User: The target is desulfoferrodoxin, with this sequence: MKQTLTFFRCAHCGAILSELRRGARPLCCGEPMCALTPNAAVASLDRHLPYVEIGGDQLTCRVGIEPHEMTEAHFIEWICLETVKGYQWKRMQLGEDAVPQAEFKIADDLPVACYAYCNLHGLWRTSI

The starting minibinder is: QRRFIYFSAETLKKMPEEQLKKFFEKLIEQAGGNEESRKEVEEFLEKFKNKKDDDDGKIVLVLN

This is the structural model for those sequences.
């Protein structure tokens, strides 16, 4: 089927979810959640678009050719690797992750895309 | 082993040339600063600059 990762966000509380199985549009805070469109925000591409390095079975996603800042006001919240068989999700930690990047191991699978979520500028995606 | 680096074409097309040079010099340094890595990057950049506008929005650099 044509299933790709879809992320929904609540405009009221900021909750983010993705479906393991497609269904009706989720509700949160009494309202339908908004499907996030990758790469839609008007913001610096050099700091927001991920680039992805693959060597052997290891994949590293780095957020921005100019690394995105990691401050309480403006940071990358998480990085997600979409694969043919599923996905891997990693939270970024302020104070520990000075540069927004994540490493993934891939076995018996193939990478499809890498996502990064900016607290101010939303979802960003680079195809692999 | 070989390293494959995937970029969004939009990112590279919109960056100032000086910024691209600095970034790719970092990649060459990370690969050990050898002549082979420098040659691969130079060939990649030349191919990218000659590439047509209607690609699928992803591009790949291969390093050893």
């Amino acid at each position: 089927m044509k299933q790709t990762l879809t992320f929904f966000r609540c405009a009221h509380c900021g909750a983010i979810l993705s479906e393991l199985r497609r269904g009706a549009r989720p509700l949160c805070c009494g309202e339908p959640m908004c499907a996030l469109t990758p790469n839609a925000a008007v913001a610096s591409l050099d700091r927001h678009l991920p680039y992805v390095e693959i060597g052997g079975d290891q994949l590293t996603c780095r957020v921005g050719i100019e690394p995105h800042e990691m401050t309480e006001a403006h940071f990358i919240e998480w990085i997600c690797l979409e694969t043919v068989k599923g996905y891997q999700w990693k939270r970024m930690q302020l104070g520990e992750d000075a540069v927004p990047q994540a490493e993934f191991k891939i076995a018996d699978d193939l990478p499809v895309a890498c996502y990064a979520y900016c607290n101010l500028h939303g979802l960003w995606r680079t195809s692999i | 082993q070989r390293r494959f680096i995937y970029f969004s074409a939009e990112t590279l097309k919109k960056m100032p040339e000086e910024q691209l040079k600095k970034f790719f010099e970092k990649l060459i340094e990370q690969a050990g600063g050898n002549e082979e890595s420098r040659k691969e990057v130079e060939e990649f950049l030349e191919k990218f600059k000659n590439k047509k506008d209607d690609d699928d929005g992803k591009i790949v650099l291969v390093l050893n």

Reply: Every structure and every shift in binding described here is computed, not measured.

User: Is the binder's Q1N+E10M+Q19N variant expected to keep, gain or lose binding?

Reply: It is expected to keep it. Binder Gln19 hydrogen-bonds to target Asp46 and Glu66, which the shorter Asn19 only grazes. Met10 loosens Glu10's contact with target Leu45, and position 1 hardly engages either way. These contacts seem dispensable here, but nothing is gained, so the starting design remains the parent.

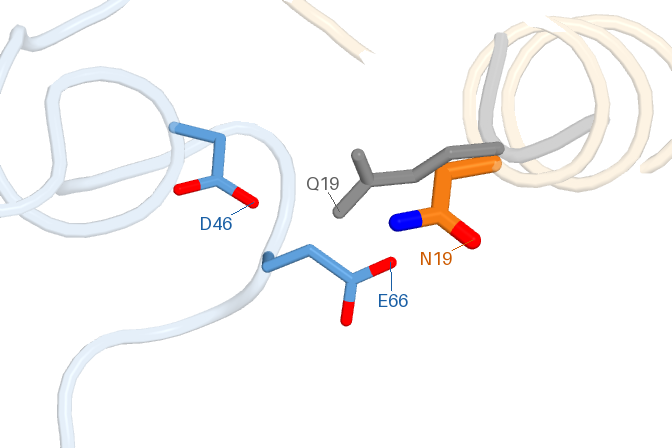
Q19N beside target Asp46 and Glu66, with the old side chain gray, the new one orange and target residues blue. These views use one predicted model apiece and draw its polar contacts as dashes; some don't hold up in repeat predictions, and the text doesn't count them.

User: If F23L goes into the binder, is the complex more or less stable?

Reply: Less stable, by prediction. Phe23, on the binder's second helix, rests against target Tyr51 and Ile65. With leucine, no reliable binding arrangement emerges, suggesting that the aromatic ring covers this hydrophobic patch better.

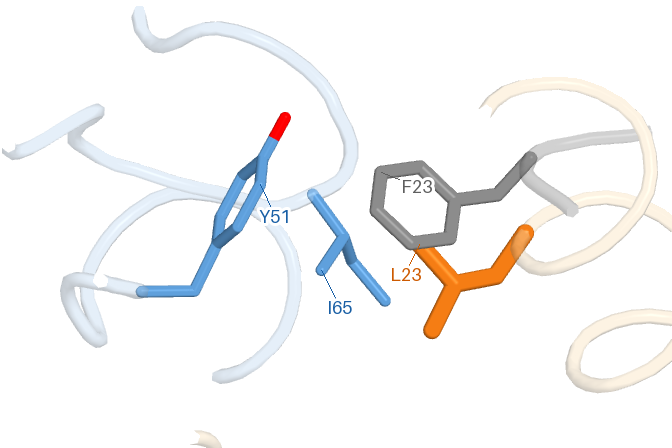
F23L beside target Tyr51 and Ile65.

User: Up, down or flat: how does F4W+K14R+F23W affect binding?

Reply: Predicted binding goes sharply down. In the parent, Phe4 pairs its backbone with target Ile54, Lys14 lies against target Leu45, and Phe23 covers target Tyr51 and Ile65. The variant cannot be placed with confidence. Tryptophan may crowd the interface, but no single change can be blamed.

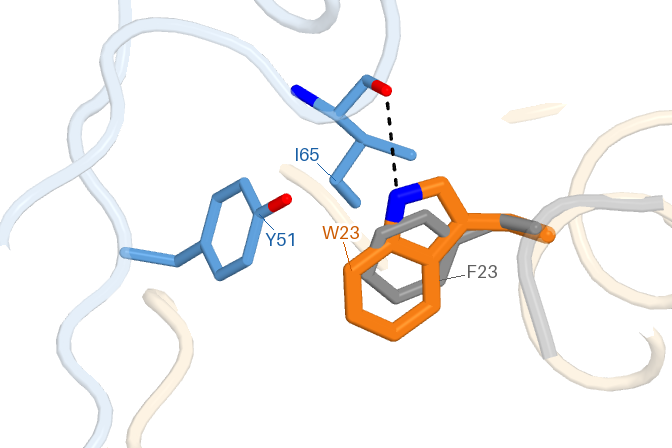
F23W with target Tyr51 and Ile65.

User: Does R3Q+F7Y+E10L enhance binding?

Reply: No, it is predicted to reduce binding greatly. Glutamine removes the charge behind binder Arg3's salt bridge to target Glu53. Tyrosine adds a hydroxyl where Phe7 meets target Tyr51 and Ile65, and leucine replaces Glu10 beside target Leu45. Any of these could matter, as the variant's placement is uncertain.

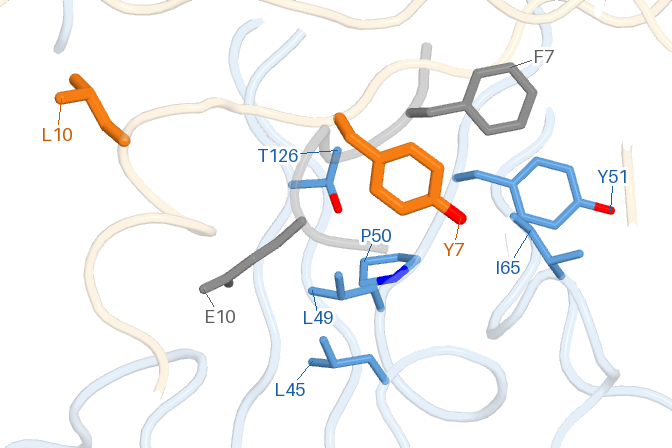
F7Y and E10L among target Leu45, Leu49, Tyr51 and Ile65.

User: Would one expect S8E+K58P to bind less well than the parent?

Reply: No, better binding is predicted. Binder Ser8 only brushes the target, whereas Glu8 lies against target Thr126 and hydrogen-bonds to the Ser127 backbone. Pro58 gives up Lys58's hydrogen bond to target Ile128 but nestles against Ser127 and Ile128. Either loop change may improve the hold on the target's C-terminal end. This variant becomes the parent.

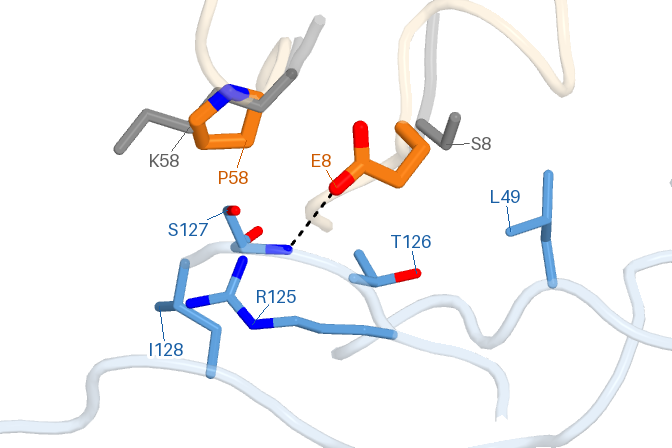
S8E and K58P near target Thr126, Ser127 and Ile128.

User: Should T11L keep, gain or lose binding?

Reply: It is expected to gain binding. On the binder's first helix, Thr11 contacts target Ile65, while Leu11 instead settles against Asn39, Leu49 and Trp124. A larger, nonpolar side chain plausibly fills this partly hydrophobic site better. Binder Glu8 also adds a hydrogen bond to target Ser127. T11L is carried forward.

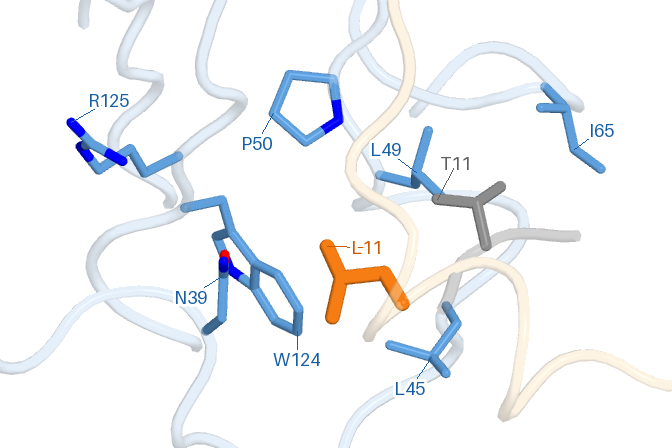
T11L among target Asn39, Leu49, Ile65 and Trp124.

User: With R2G+E8K+L11Y, is the complex more or less stable?

Reply: Much less stable, as modelled. Binder Lys8 loses Glu8's hydrogen bonds to target Ser127 and brings a positive charge near target Arg125, which may repel it. Tyr11 meets target Leu45 in place of Trp124. Position 2 stays marginal, though adjacent Arg3 stops packing against target Glu53.

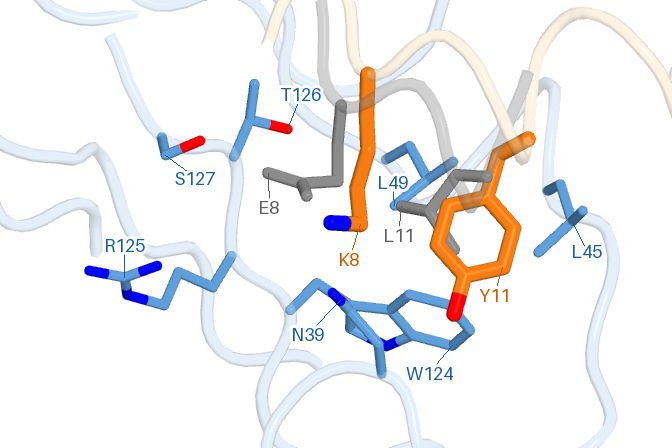
E8K and L11Y near target Leu45, Trp124, Arg125 and Ser127.

User: Does D53P send binding up, down or flat?

Reply: Flat, in the prediction. This binder loop position makes no lasting contact with the target as either aspartate or proline. Binder Gln19 picks up a hydrogen bond to target Asp46 without evident benefit, and the parent stays.

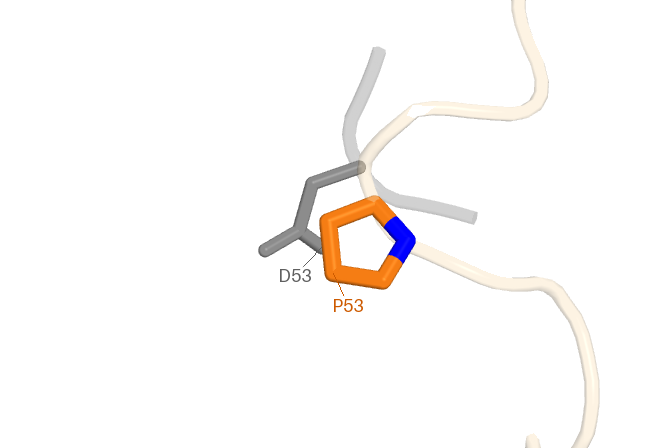
D53P, with no target residue near enough to draw.

User: Is binding enhanced by F4M+I5V+L11M?

Reply: No, computed binding falls steeply. Binder Met4 keeps the backbone bond to target Ile54, and Val5 still touches target Glu53. Met11, however, trades target Trp124 for Leu45, while binder Lys14 loses target Leu45 and Met15 loses target Asp46 and Ile65. The binder may have tilted, and new contacts from its second helix apparently fail to compensate.

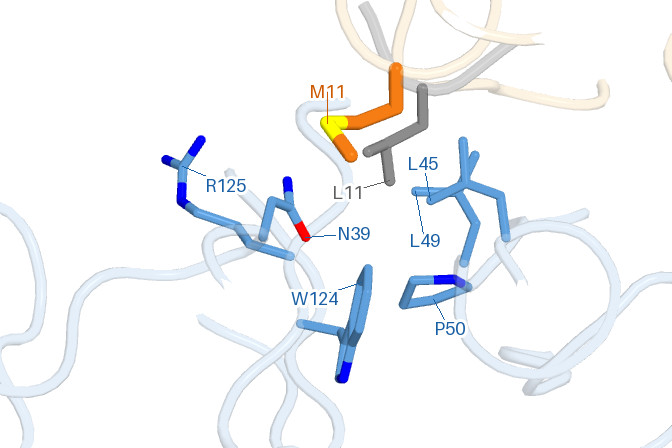
L11M among target Asn39, Leu45, Leu49 and Trp124.

User: Is weaker binding predicted for I5Y+E8Y+M15L?

Reply: No, stronger binding is predicted. Binder Tyr8 exchanges the hydrogen bonds to target Ser127 for broader packing across Asn39, Leu49 and Thr126. Tyr5 stays on target Glu53, and Leu15 keeps target Asp46 and Ile65 while releasing Leu45. Binder Leu12 also reaches target Ile65. Improved packing may explain the gain, though the credit belongs to the whole set, which becomes the parent.

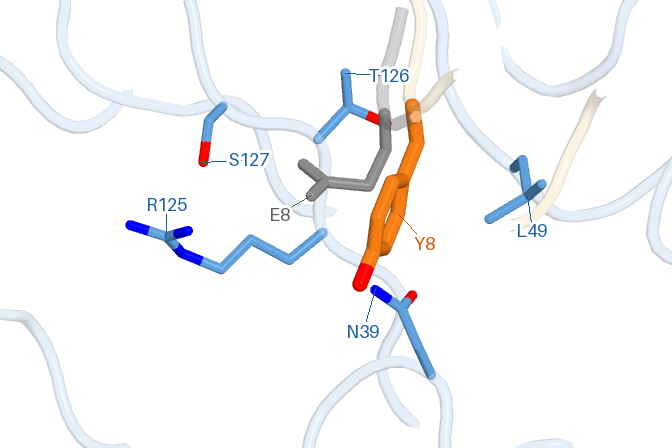
E8Y beside target Asn39, Leu49, Thr126 and Ser127.

User: Is Y6G expected to keep, gain or lose binding?

Reply: It is expected to lose a great deal. Tyr6, on the binder's first strand, pairs its backbone with target Val52 and lays its ring across Val52, Ile54 and Ile128. Glycine removes the ring and favors strands poorly, so both packing and pairing probably suffer. No dependable bound structure emerges.

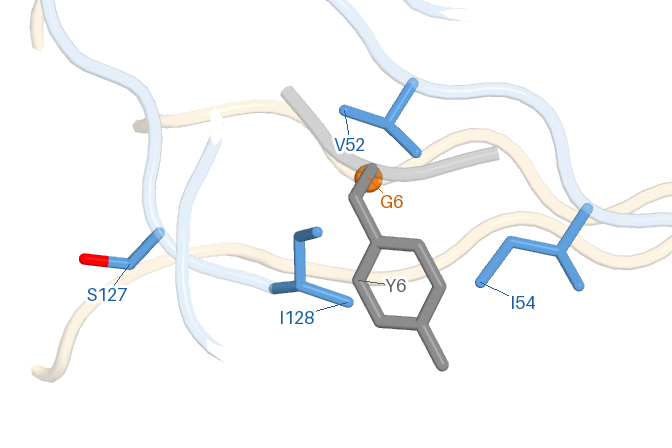
Y6G laid onto the parent's pose, with target Val52, Ile54 and Ile128.

User: If F23L goes into the present parent, is the complex more or less stable?

Reply: Far less stable, by prediction. Binder Leu23 retains target Ile65 but loses Phe23's contact with Tyr51. The effect seems to spread, as binder Tyr8 leaves target Asn39 and Leu12 leaves target Leu49 and Ile65. Leucine alone now fares worse in two backgrounds, suggesting that the ring helps seat the binder.

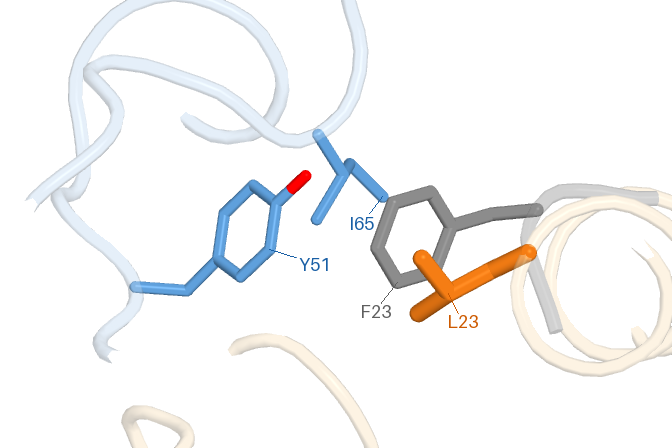
F23L next to target Tyr51 and Ile65.

User: Up, down or flat for Y5D+L12I+F23M?

Reply: Far down, as computed, with no trustworthy placement. Binder Asp5 would put a negative charge where Tyr5 meets target Glu53. The other changes reshape side chains that share target Ile65, and remove the ring beside target Tyr51. Repulsion and poorer packing are both plausible.

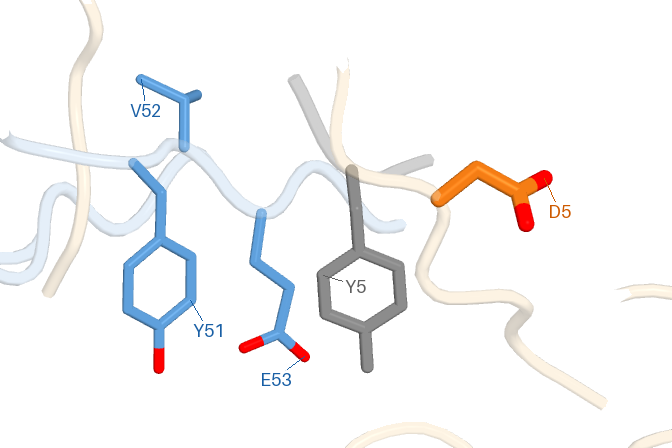
Y5D laid onto the parent's pose, with target Tyr51, Val52 and Glu53.

User: Does F4M+L15F+F23V enhance binding?

Reply: No, a large reduction is predicted, and the bound arrangement is unresolved. Binder Phe4 contributes through its backbone, which methionine could preserve. But Phe15 adds bulk where Leu15 meets target Asp46 and Ile65, and Val23 may be too short to span target Tyr51 and Ile65.

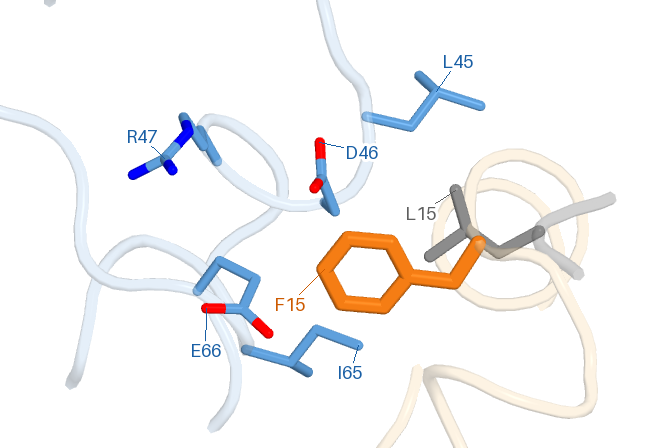
L15F laid onto the parent's pose, near target Asp46, Ile65 and Glu66.

User: Would one expect Y6F+L11T+L12S to bind less well than the parent?

Reply: Yes, much weaker binding is predicted. The small, polar Thr11 and Ser12 give up the binder leucines' contacts with target Asn39, Leu49 and Ile65. Phe6 merely skims target Tyr51 and Val52, without Tyr6's backbone pairing. That could reflect the missing hydroxyl or a wider shift, since binder Lys13 and Leu15 find new partners.

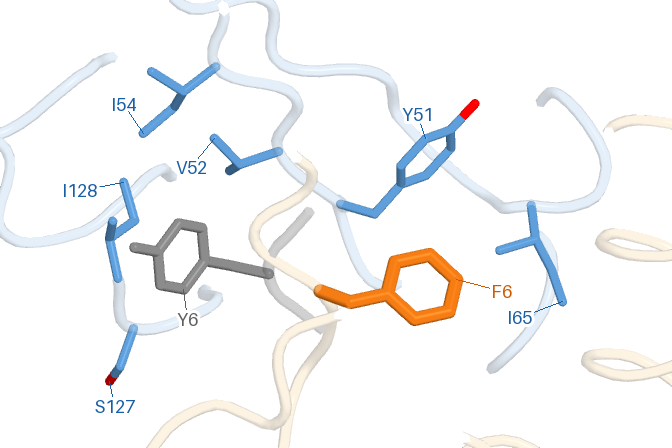
Y6F among target Tyr51, Val52, Ile54 and Ile128.

User: Should F7Q+L12F+F23Y keep, gain or lose binding?

Reply: It is expected to lose heavily. Binder Gln7 removes a ring from target Tyr51, Phe12 enlarges the side chain facing target Leu49 and Ile65, and Tyr23 adds a hydroxyl at a hydrophobic contact. Each could disturb the fit, but the modelled complex is too uncertain to say which does.

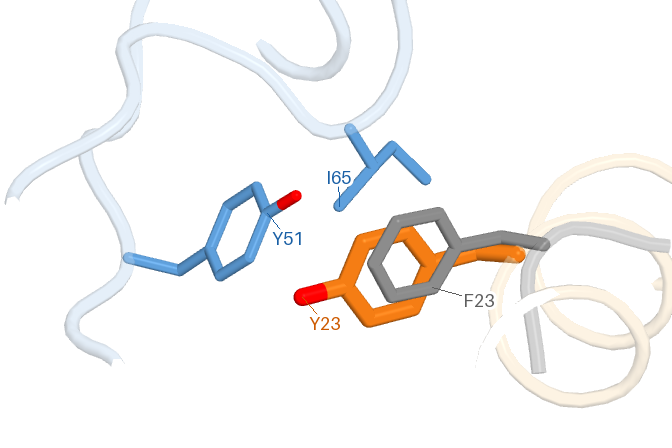
F23Y laid onto the parent's pose, with target Tyr51 and Ile65.

User: Does G33D make the complex more or less stable?

Reply: Much less stable, in the prediction. Binder Gly33 has no persistent target contact, and the variant has no convincing placement, so contacts do not explain this. The loop may need a backbone shape that glycine adopts more easily.

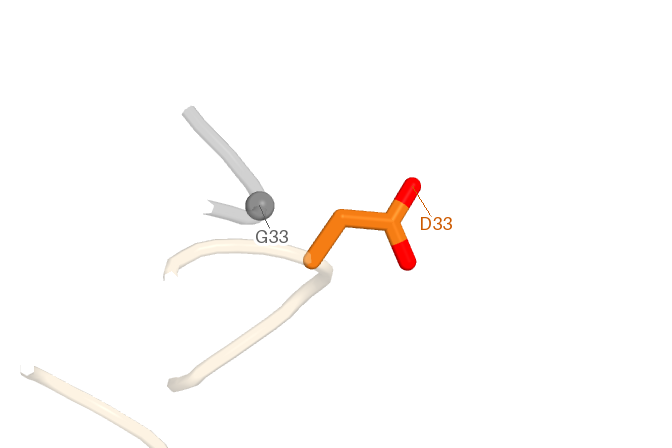
G33D, with no target residue close enough to show.

User: Is binding up, down or flat with Y8N+F23L+K26M?

Reply: Predicted binding is down. Binder Asn8 only grazes target Asn39 and Thr126, where Tyr8 packs, and Met26 goes from no contact to brushing target Tyr51. Leu23 reaches both target Tyr51 and Ile65 here, yet binder Leu12 again loses target Leu49 and Ile65. That echoes F23L alone, although Asn8 may share the blame.

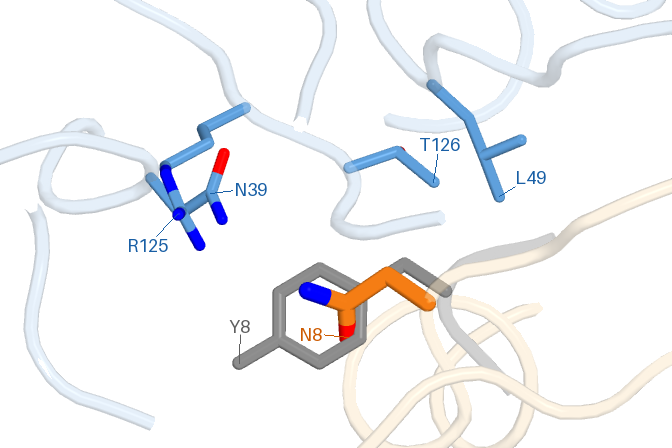
Y8N near target Asn39, Leu49, Arg125 and Thr126.

User: Does Y8E+K26M+Q30K enhance binding?

Reply: Yes, it is predicted to. Unlike the unengaged Gln30, binder Lys30 forms a salt bridge with target Glu53, despite the like charge of target Arg62 nearby. Binder Tyr5 adds a hydrogen bond to that glutamate and packs against target Tyr51. Glu8 keeps target Leu49 and Thr126 but drops Asn39, and Met26 stays off the target. The network around Glu53 is a plausible cause, though Q30K is not tested alone. This variant becomes the parent.

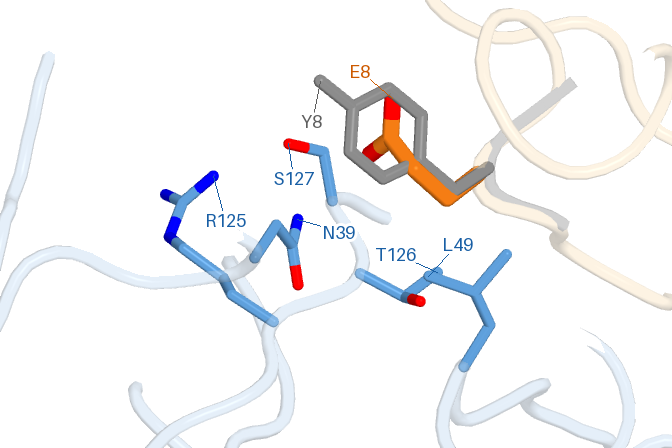
Y8E beside target Asn39, Leu49 and Thr126.

User: Which design is best overall?

Reply: The one carrying I5Y+S8E+T11L+M15L+K26M+Q30K+K58P. It is predicted to bind far better than the start, with a confidently modelled interface.

Its sequence is: QRRFYYFEAELLKKLPEEQLKKFFEMLIEKAGGNEESRKEVEEFLEKFKNKKDDDDGPIVLVLN

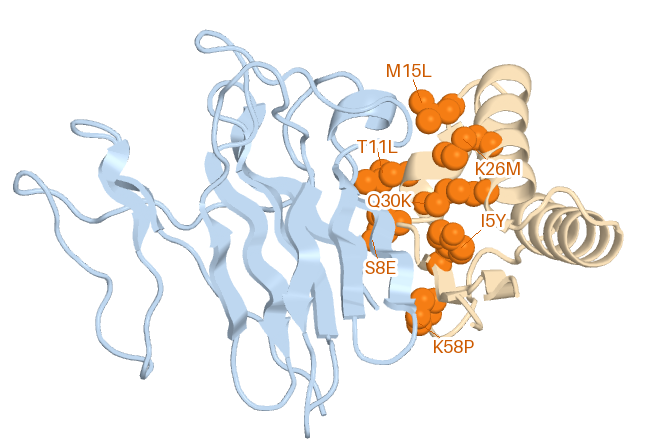
The final complex, with the target pale blue, the binder pale orange and side chains that differ from the start as orange spheres.

User: What does this target want from a binder?

Reply: The predictions favor a strand whose positions 4 and 6 pair with the backbone of target Ile54 and Val52, with tyrosine at 6 reaching target Ile128. They favor phenylalanine at binder positions 7 and 23 against target Tyr51, and leucines at 11, 12 and 15 across the surface around target Leu49 and Ile65. Single changes support Tyr6, Leu11 and Phe23, while the others rest on combinations.

Around that core, they favor binder Arg3, Tyr5 and Lys30 as charged or hydrogen-bonding partners for target Glu53. Glutamate or tyrosine at binder position 8 suits target Thr126, and proline at 58 suits target Ile128.

They disfavor replacing binder Phe23, stripping the side chain from Tyr6, or putting aspartate at Gly33, even though it lies outside the interface. More tentatively, they argue against an acid at binder position 5, lysine or asparagine at 8, and small polar residues at 11 and 12.